# Designing an antibody Fv against a PemK/MazF family toxin

Our target was a type II toxin-antitoxin system PemK/MazF family toxin from the Terrabacteria group.

Target: MPRSTLSLRRDDVVLVSFPFSDLSGQKLRPALIVGRPLGDDVILAFITSRTAAAVAAAEHAFTPHDPEFTITGLRTASRVRLNKVATLHRSLIRRRLGHIGPRTKRAVDRALRYVFQL

Starting Fv, numbered sequentially along its heavy (H:) and light (L:) chains: VH: EVQLVESGGGLVKPGGSLRLSCAASGFTFSSSVMNWVRQAPGKGLEWVGRIQLKVNDYPTDYAAPVKGRFTISRDDSKNTLYLQMNSLKSEDTAVYYCTTFVYPATSKDVLDYWGQGTLVTVSS VL: QSVLTQPPSVSGAPGQRVTISCTGSSSNIDDGNYFYWYQQLPGTAPKLIIYGNTKRPSGVPDRFSASKSGPSASLAITGLQAEDEADYYCQSILYNLDYDDVFGTGTKVTVL

Predicted structure:
């Protein structure tokens, strides 16, 4: 795998090292970059495939039947909680899976505005 | 009406090379993530690798036993998936399937499609 | 060398219930992983029977059901029928650097 510098952008779907990754290095978590990368800092929200009863205004569901699902690089129905963001060092972002499309971006933006009261 | 047809299997000596093809029809190939899965005779299924879409710049992922030896590519204009196999070993002997999931927009269904498979035999 | 472990075989009489386990290590598989199940009839390609841990594609009978608990998944077949005699595989996706799909070791179901 080439070790090129990742060109990280808002709306990228990435795999990040989770805080309890063991020495095997085999467990990462998908996340959505939700802010402009500045220096070595990246603002992202974690993505989960856990079952949920309903999608709240602070969340977005990635559903496989959505035409924009495949370009995310996600393989399963997933959701992102826009109220559960973190700032991480860019070295913790291990690879890019894909990106969100324009309709998904508008839905995520709506959830971010809700969360931050903008 | 969806079809996936693998070809290019055959007998090859260890250290040799072989290129498999998978001709696709009946669905939008260029919008589908494509996979190779193999099954050694009398054994279980083993994922080989995948290739994503042009809009993602064709990312590929490989299982550890084949990484560095196998290369997946696709030609969306020909609706064809390829597997280039180099430095073949006896443990690569298997039926090779191409496969994909399709998510119909008009239902909540998930459909999987598999080819019939093509046999690769690596033997001295 | 991540492996999802399944029993090599299970058997049951017609009408009975059989279950098939699928277990990975907790470092590779946890409650965030997504499981698929496939049926492979003799001499045929596999066919998806469960996705999303518990959901059935159209045309799969409701006597097939599945569940997940942490790093373990289970497929159940109730009302066992002769046509259910097949090999069954679980599959999951690992969020590792290789972004692996991993199949289970496979289980042969025999109808007595």
């Amino acid at each position: 795998m080439p070790r090129s510098t990742l060109s990280l952008r808002r709306d990228d779907v990435v795999l990040v090292s989770f805080p309890f990754s063991d020495l095997s290095g085999q467990k990462l978590r998908p996340a959505l970059i939700v802010g402009r990368p500045l220096g070595d800092d990246v603002i992202l929200a974690f993505i989960t495939s856990r079952t949920a009863a309903a999608v709240a205004a602070a969340e977005h569901a990635f559903t496989p039947h959505d035409p924009e699902f495949t370009i995310t690089g996600l393989r399963t129905a997933s959701r992102v909680r826009l109220n559960k963001v973190a700032t991480l060092h860019r070295s913790l972002i291990r690879r890019r899976l894909g990106h969100i499309g324009p309709r998904t971006k508008r839905a995520v933006d709506r959830a971010l505005r809700y969360v931050f009261q903008l | 009406e969806v079809q996936l047809v693998e070809s290019g299997g055959g007998l090859v000596k260890p250290g040799g090379s072989l290129r498999l093809s998978c001709a696709a029809s009946g669905f939008t190939f260029s919008s589908s993530v494509m996979n190779w899965v193999r099954q050694a005779p009398g054994k279980g299924l083993e994922w080989v690798g995948r290739i994503q879409l042009k809009v993602n710049d064709y990312p590929t992922d490989y299982a550890a036993p084949v990484k560095g030896r196998f290369t997946i590519s696709r030609d969306d204009s020909k609706n064809t998936l390829y597997l280039q196999m180099n430095s073949l070993k006896s443990e690569d002997t298997a039926v090779y399937y191409c496969t994909t999931f399709v998510y119909p927009a008009t239902s909540k269904d998930v459909l999987d499609y598999w080819g019939q498979g093509t046999l690769v035999t690596v033997s001295s | 060398q991540s492996v999802l472990t399944q029993p090599p075989s299970v058997s049951g009489a017609p009408g009975q219930r059989v279950t098939i386990s699928c277990t990975g290590s907790s470092s590779n598989i946890d409650d965030g992983n997504y499981f698929y199940w496939y049926q492979q009839l003799p001499g045929t390609a596999p066919k998806l029977i469960i996705y999303g841990n518990t959901k059935r594609p159209s045309g799969v009978p409701d006597r097939f059901s599945a569940s997940k608990s942490g790093p373990s998944a289970s497929l159940a077949i109730t009302g066992l029928q002769a046509e259910d005699e097949a090999d069954y595989y679980c599959q999951s996706i690992l969020y590792n650097l290789d972004y692996d799909d991993v199949f289970g070791t496979g289980t042969k179901v025999t109808v007595l």

Every structure and effect on binding here was computed, not measured.

## The heavy chain at Thr70 and His65

We began with H:L53H, which gave a poorer predicted binder. H:Leu53, in CDR-H2, had packed against the target's Thr70 (residues without a prefix are the target's). Histidine kept that contact and added a hydrogen bond to the threonine's backbone, but perhaps the bond did not repay the cost of shielding a polar ring from water.

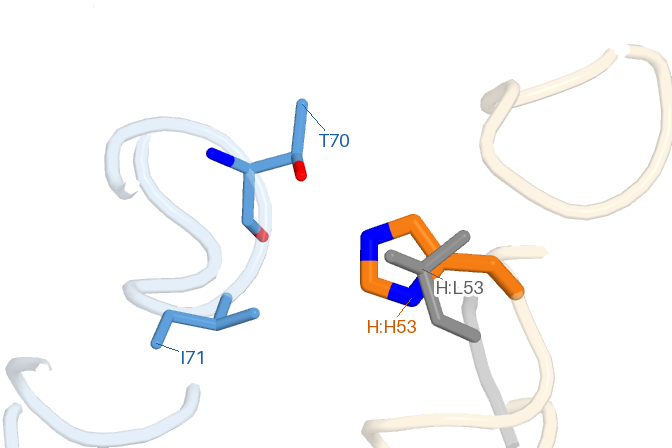
H:L53H beside Thr70 and Ile71, with the old side chain gray, the new one orange and target residues blue. Dashes in these pictures mark polar contacts in a single prediction; the discussion ignores those that don't recur across predictions.

With H:K108A, predicted binding stayed about the same. This CDR-H3 lysine had shared a backbone hydrogen bond with His65, whereas alanine only grazed it. Apparently the lysine contributed little.

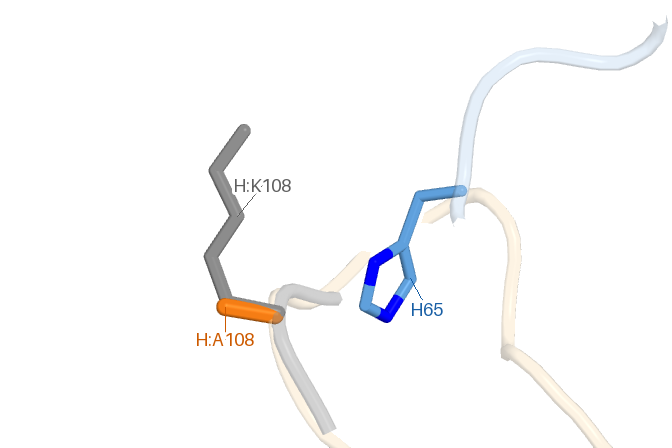
H:K108A next to His65.

## The light chain around Arg75 and Arg94

Next came H:N35D + L:D30W + L:I93R, and the modelled interface deteriorated. In CDR-L1, tryptophan traded salt bridges with Lys27 and Arg29 for packing against Leu28, Arg29, Pro30, Ile47 and Thr48. In CDR-L3, L:Arg93 put a positive charge beside Arg75, while H:Asp35 made no lasting contact. Lost charge pairing and new repulsion were both plausible causes.

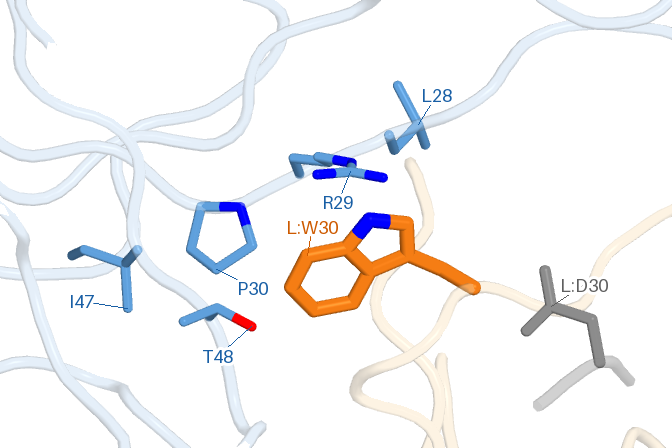
L:D30W near Leu28, Arg29, Pro30, Ile47 and Thr48, with the old binder laid onto the new pose.

L:L97E made no real difference to predicted binding. The leucine had packed against Leu28 and Arg94; glutamate formed a salt bridge with Arg94 and kept the backbone hydrogen bond to Arg95. Elsewhere, L:Asp30 let go of Arg29 and H:Lys108 lost its bond to His65, so gains and losses may have cancelled. We still had our starting design as the parent sequence.

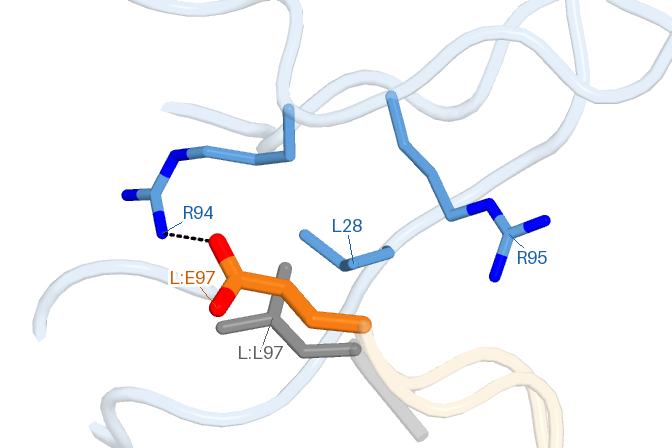
L:L97E with Leu28, Arg94 and Arg95.

The variant H:N35Q + L:L97W + L:Y99E was a far poorer predicted binder. L:Tyr99 had hydrogen-bonded to the Gly73 backbone and packed against Arg75 and the target's Leu97. Neither its glutamate replacement nor H:Gln35 held a steady contact. Tryptophan left Arg94 and Arg95 for Leu15, Arg75 and Leu97, and L:Asp30 lost its salt bridges. Removing the tyrosine may have been costly, but we cannot separate the changes.

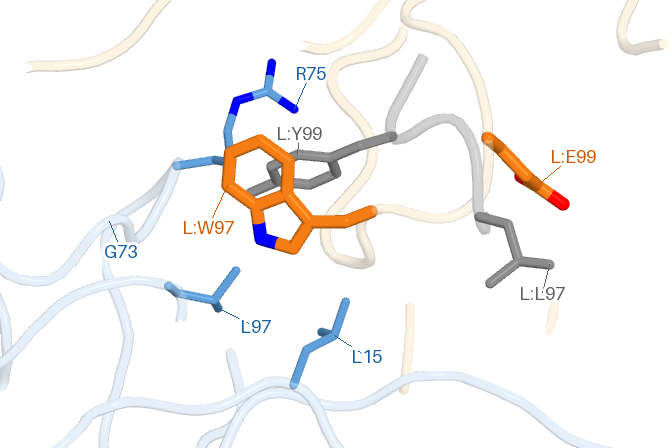
L:L97W + L:Y99E among Leu15, Gly73, Arg75 and Leu97, with the old binder laid onto the new pose.

The modelled interface improved with L:N96T, which became the parent sequence. Both asparagine and threonine merely brushed Leu15 and Leu28, so look at the neighbours. L:Tyr95 gained packing and a hydrogen bond at Arg75, and L:Tyr34 bonded to the Ser49 backbone, although links to Lys27 and Arg95 were lost. The branched threonine may have acted indirectly, by reshaping CDR-L3.

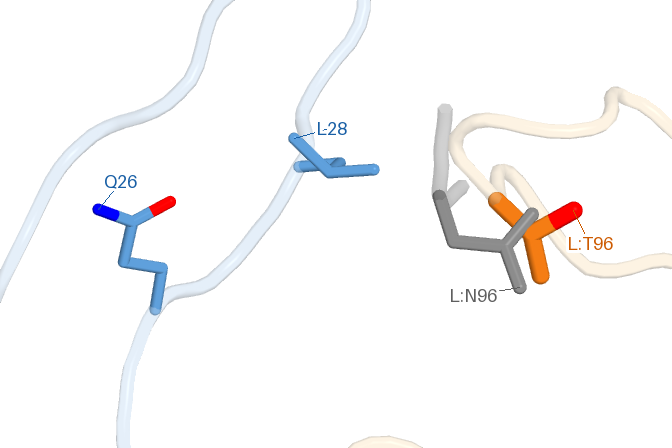
L:N96T near Gln26 and Leu28.

L:Y36N + L:I93F + L:D101N produced a much poorer predicted binder, with no reliable placement on the target. All three parent residues lay at Arg75: the tyrosine touched it lightly, the isoleucine packed against it and the aspartate formed a salt bridge. Neutralizing that aspartate was a reasonable suspect, though it was never tested alone.

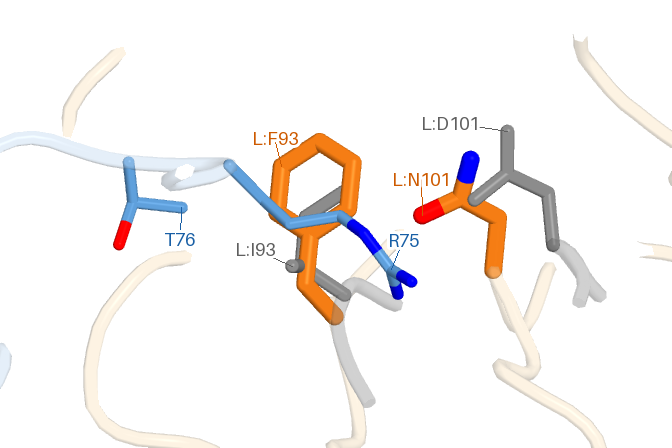
L:I93F + L:D101N by Arg75 and Thr76.

H:K108Y + L:I93F + L:L97E gave a better predicted binder, and all three changes entered the parent sequence. Phenylalanine took over the packing on Arg75, offering a flat ring of the kind that suits arginine. L:Glu97 formed a salt bridge with Arg3, packed on Arg94 and made a backbone hydrogen bond with Arg95. H:Tyr108 only skimmed His65, and L:Asp30 recovered Lys27. Notice that L:L97E alone had been neutral in the earlier parent, so we can credit only the combination.

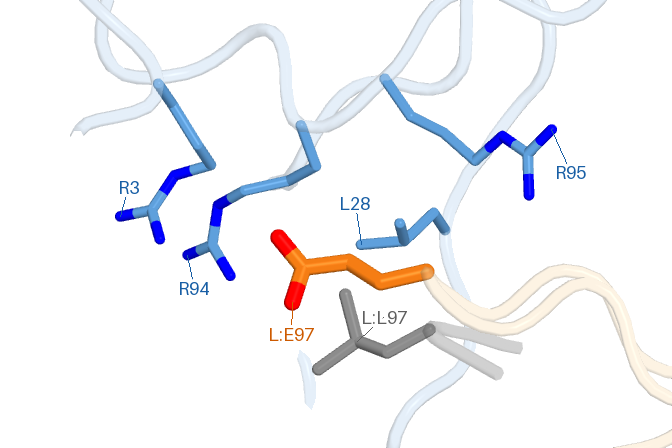
L:L97E with Arg3, Leu28, Arg94 and Arg95.

## CDR-H3 at Pro64 and His65, and the light-chain loops

With H:Y103F + L:F93W + L:T96Y, the modelled interface deteriorated sharply, and no dependable pose emerged. The parent residues had packed against Pro64 and His65, Arg75, and Gln26, respectively. The larger light-chain rings might have crowded the interface, but we had no trustworthy contacts to check.

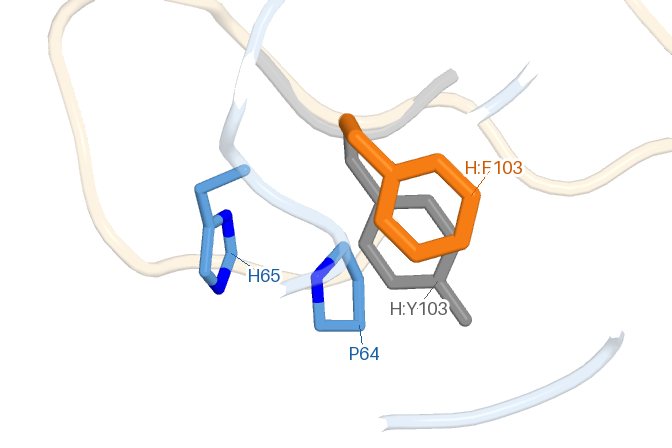
H:Y103F at Pro64 and His65.

H:Y103E + L:S27N + L:D31T was a far poorer predicted binder. Glutamate kept the tyrosine's contact with Pro64 but not with His65. L:Thr31 lost the aspartate's backbone hydrogen bond to Ser49, and L:Asn27 lacked even the serine's faint contacts. Nearby bonds to His65, Thr76 and Ala77 also vanished, suggesting that both CDR-H3 and CDR-L1 had loosened.

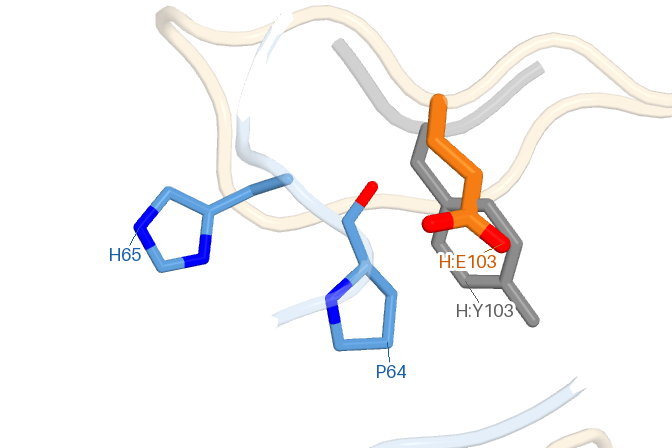
H:Y103E beside Pro64 and His65.

For H:S31K + H:P104S + L:Y34D, the modelled interface improved, giving us a new parent sequence. Replacing proline frees a backbone amide, and H:Ser104 made a backbone hydrogen bond with His65, which proline had hardly reached. L:Asp34 kept the tyrosine's packing on Thr76 and hydrogen-bonded to it, giving up a bond to the Ala77 backbone. H:Lys31, like serine, only brushed Thr70. The new polar contacts may explain the gain, though no change was isolated.

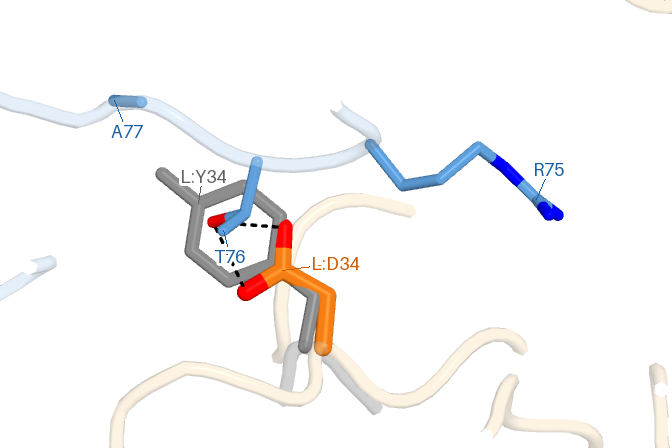
L:Y34D near Arg75, Thr76 and Ala77.

Predicted binding held roughly level with H:Y103R, which we did not keep. Arginine packed on Pro64 but lost His65. Since glutamate had shown the same pattern, that lost contact alone probably did not explain the earlier drop.

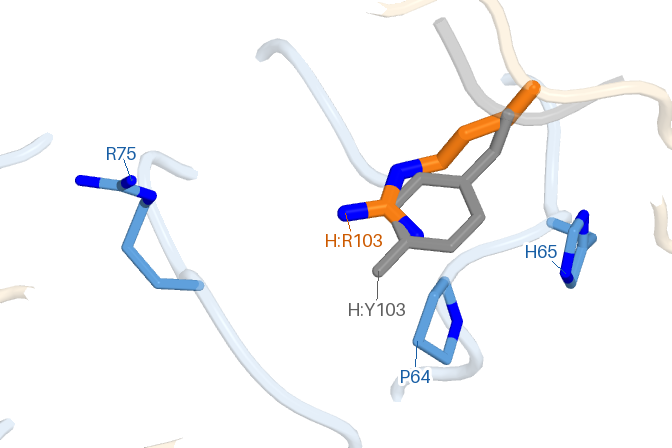
H:Y103R with Pro64, His65 and Arg75.

The reversion H:Y108K left the modelled interface about as good as before, and the tyrosine stayed. Its ring had by now packed against His65, while lysine scarcely reached it. As with alanine earlier, side-chain identity here seemed to matter little.

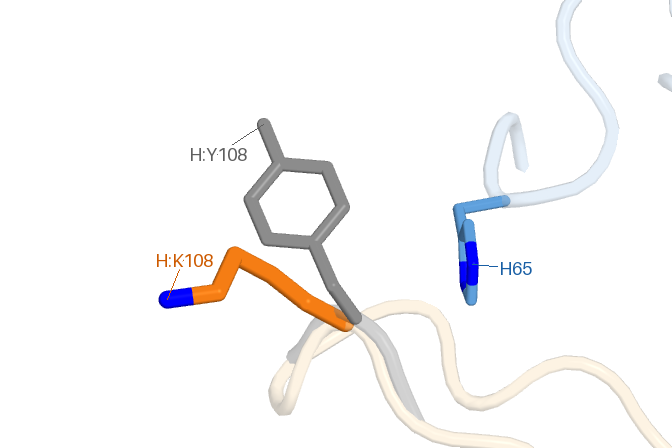
H:Y108K next to His65.

H:Y103W + H:S104M + L:Y95H yielded a much poorer predicted binder. Tryptophan preserved the packing on Pro64 and His65, but methionine lost the serine's hydrogen bond. L:Tyr95 had packed against Leu15, Pro30 and the target's Leu97. The smaller, more polar histidine kept Pro30 and the backbone pairing with Leu28, and drew closer to Leu28, but left the other two leucines. Poorer coverage of that hydrophobic patch may have contributed.

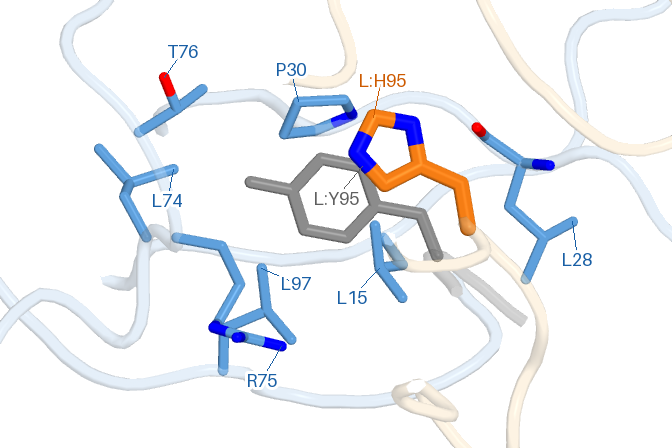
L:Y95H among Leu15, Leu28, Pro30, Leu74, Arg75, Thr76 and Leu97.

## The whole interface

The best design carried H:S31K + H:P104S + H:K108Y + L:Y34D + L:I93F + L:N96T + L:L97E. It was a far better predicted binder than the start, with a confidently modelled interface.

Final Fv: VH: EVQLVESGGGLVKPGGSLRLSCAASGFTFSKSVMNWVRQAPGKGLEWVGRIQLKVNDYPTDYAAPVKGRFTISRDDSKNTLYLQMNSLKSEDTAVYYCTTFVYSATSYDVLDYWGQGTLVTVSS VL: QSVLTQPPSVSGAPGQRVTISCTGSSSNIDDGNDFYWYQQLPGTAPKLIIYGNTKRPSGVPDRFSASKSGPSASLAITGLQAEDEADYYCQSFLYTEDYDDVFGTGTKVTVL

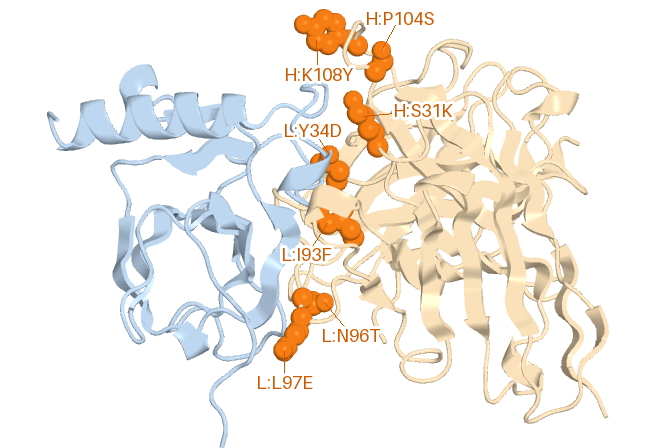
The final complex, with the target pale blue, the binder pale orange and side chains that differ from the start as orange spheres.

So what did this target want? The predictions favored surrounding Arg75 with aromatics, L:Phe93, L:Tyr99 and L:Tyr36, and pairing its charge with L:Asp101. They favored acids facing the other basic residues: L:Asp30 at Lys27, L:Glu97 at Arg94 and the framework's H:Asp61 at Arg95. L:Tyr95 covered the hydrophobic patch, with the compact L:Thr96 beside it, while short polar L:Asp34 and H:Ser104 bonded to Thr76 and His65. At Thr70, leucine was preferred to histidine; H:103 and H:108 were more permissive.

The predictions argued against adding positive charge beside Arg75, removing the acids at L:30, L:31 or L:101, shrinking the light chain's tyrosines at 36, 95 or 99, and adding bulk throughout CDR-L3. Those warnings all came from combined changes, so they are less certain for any single position.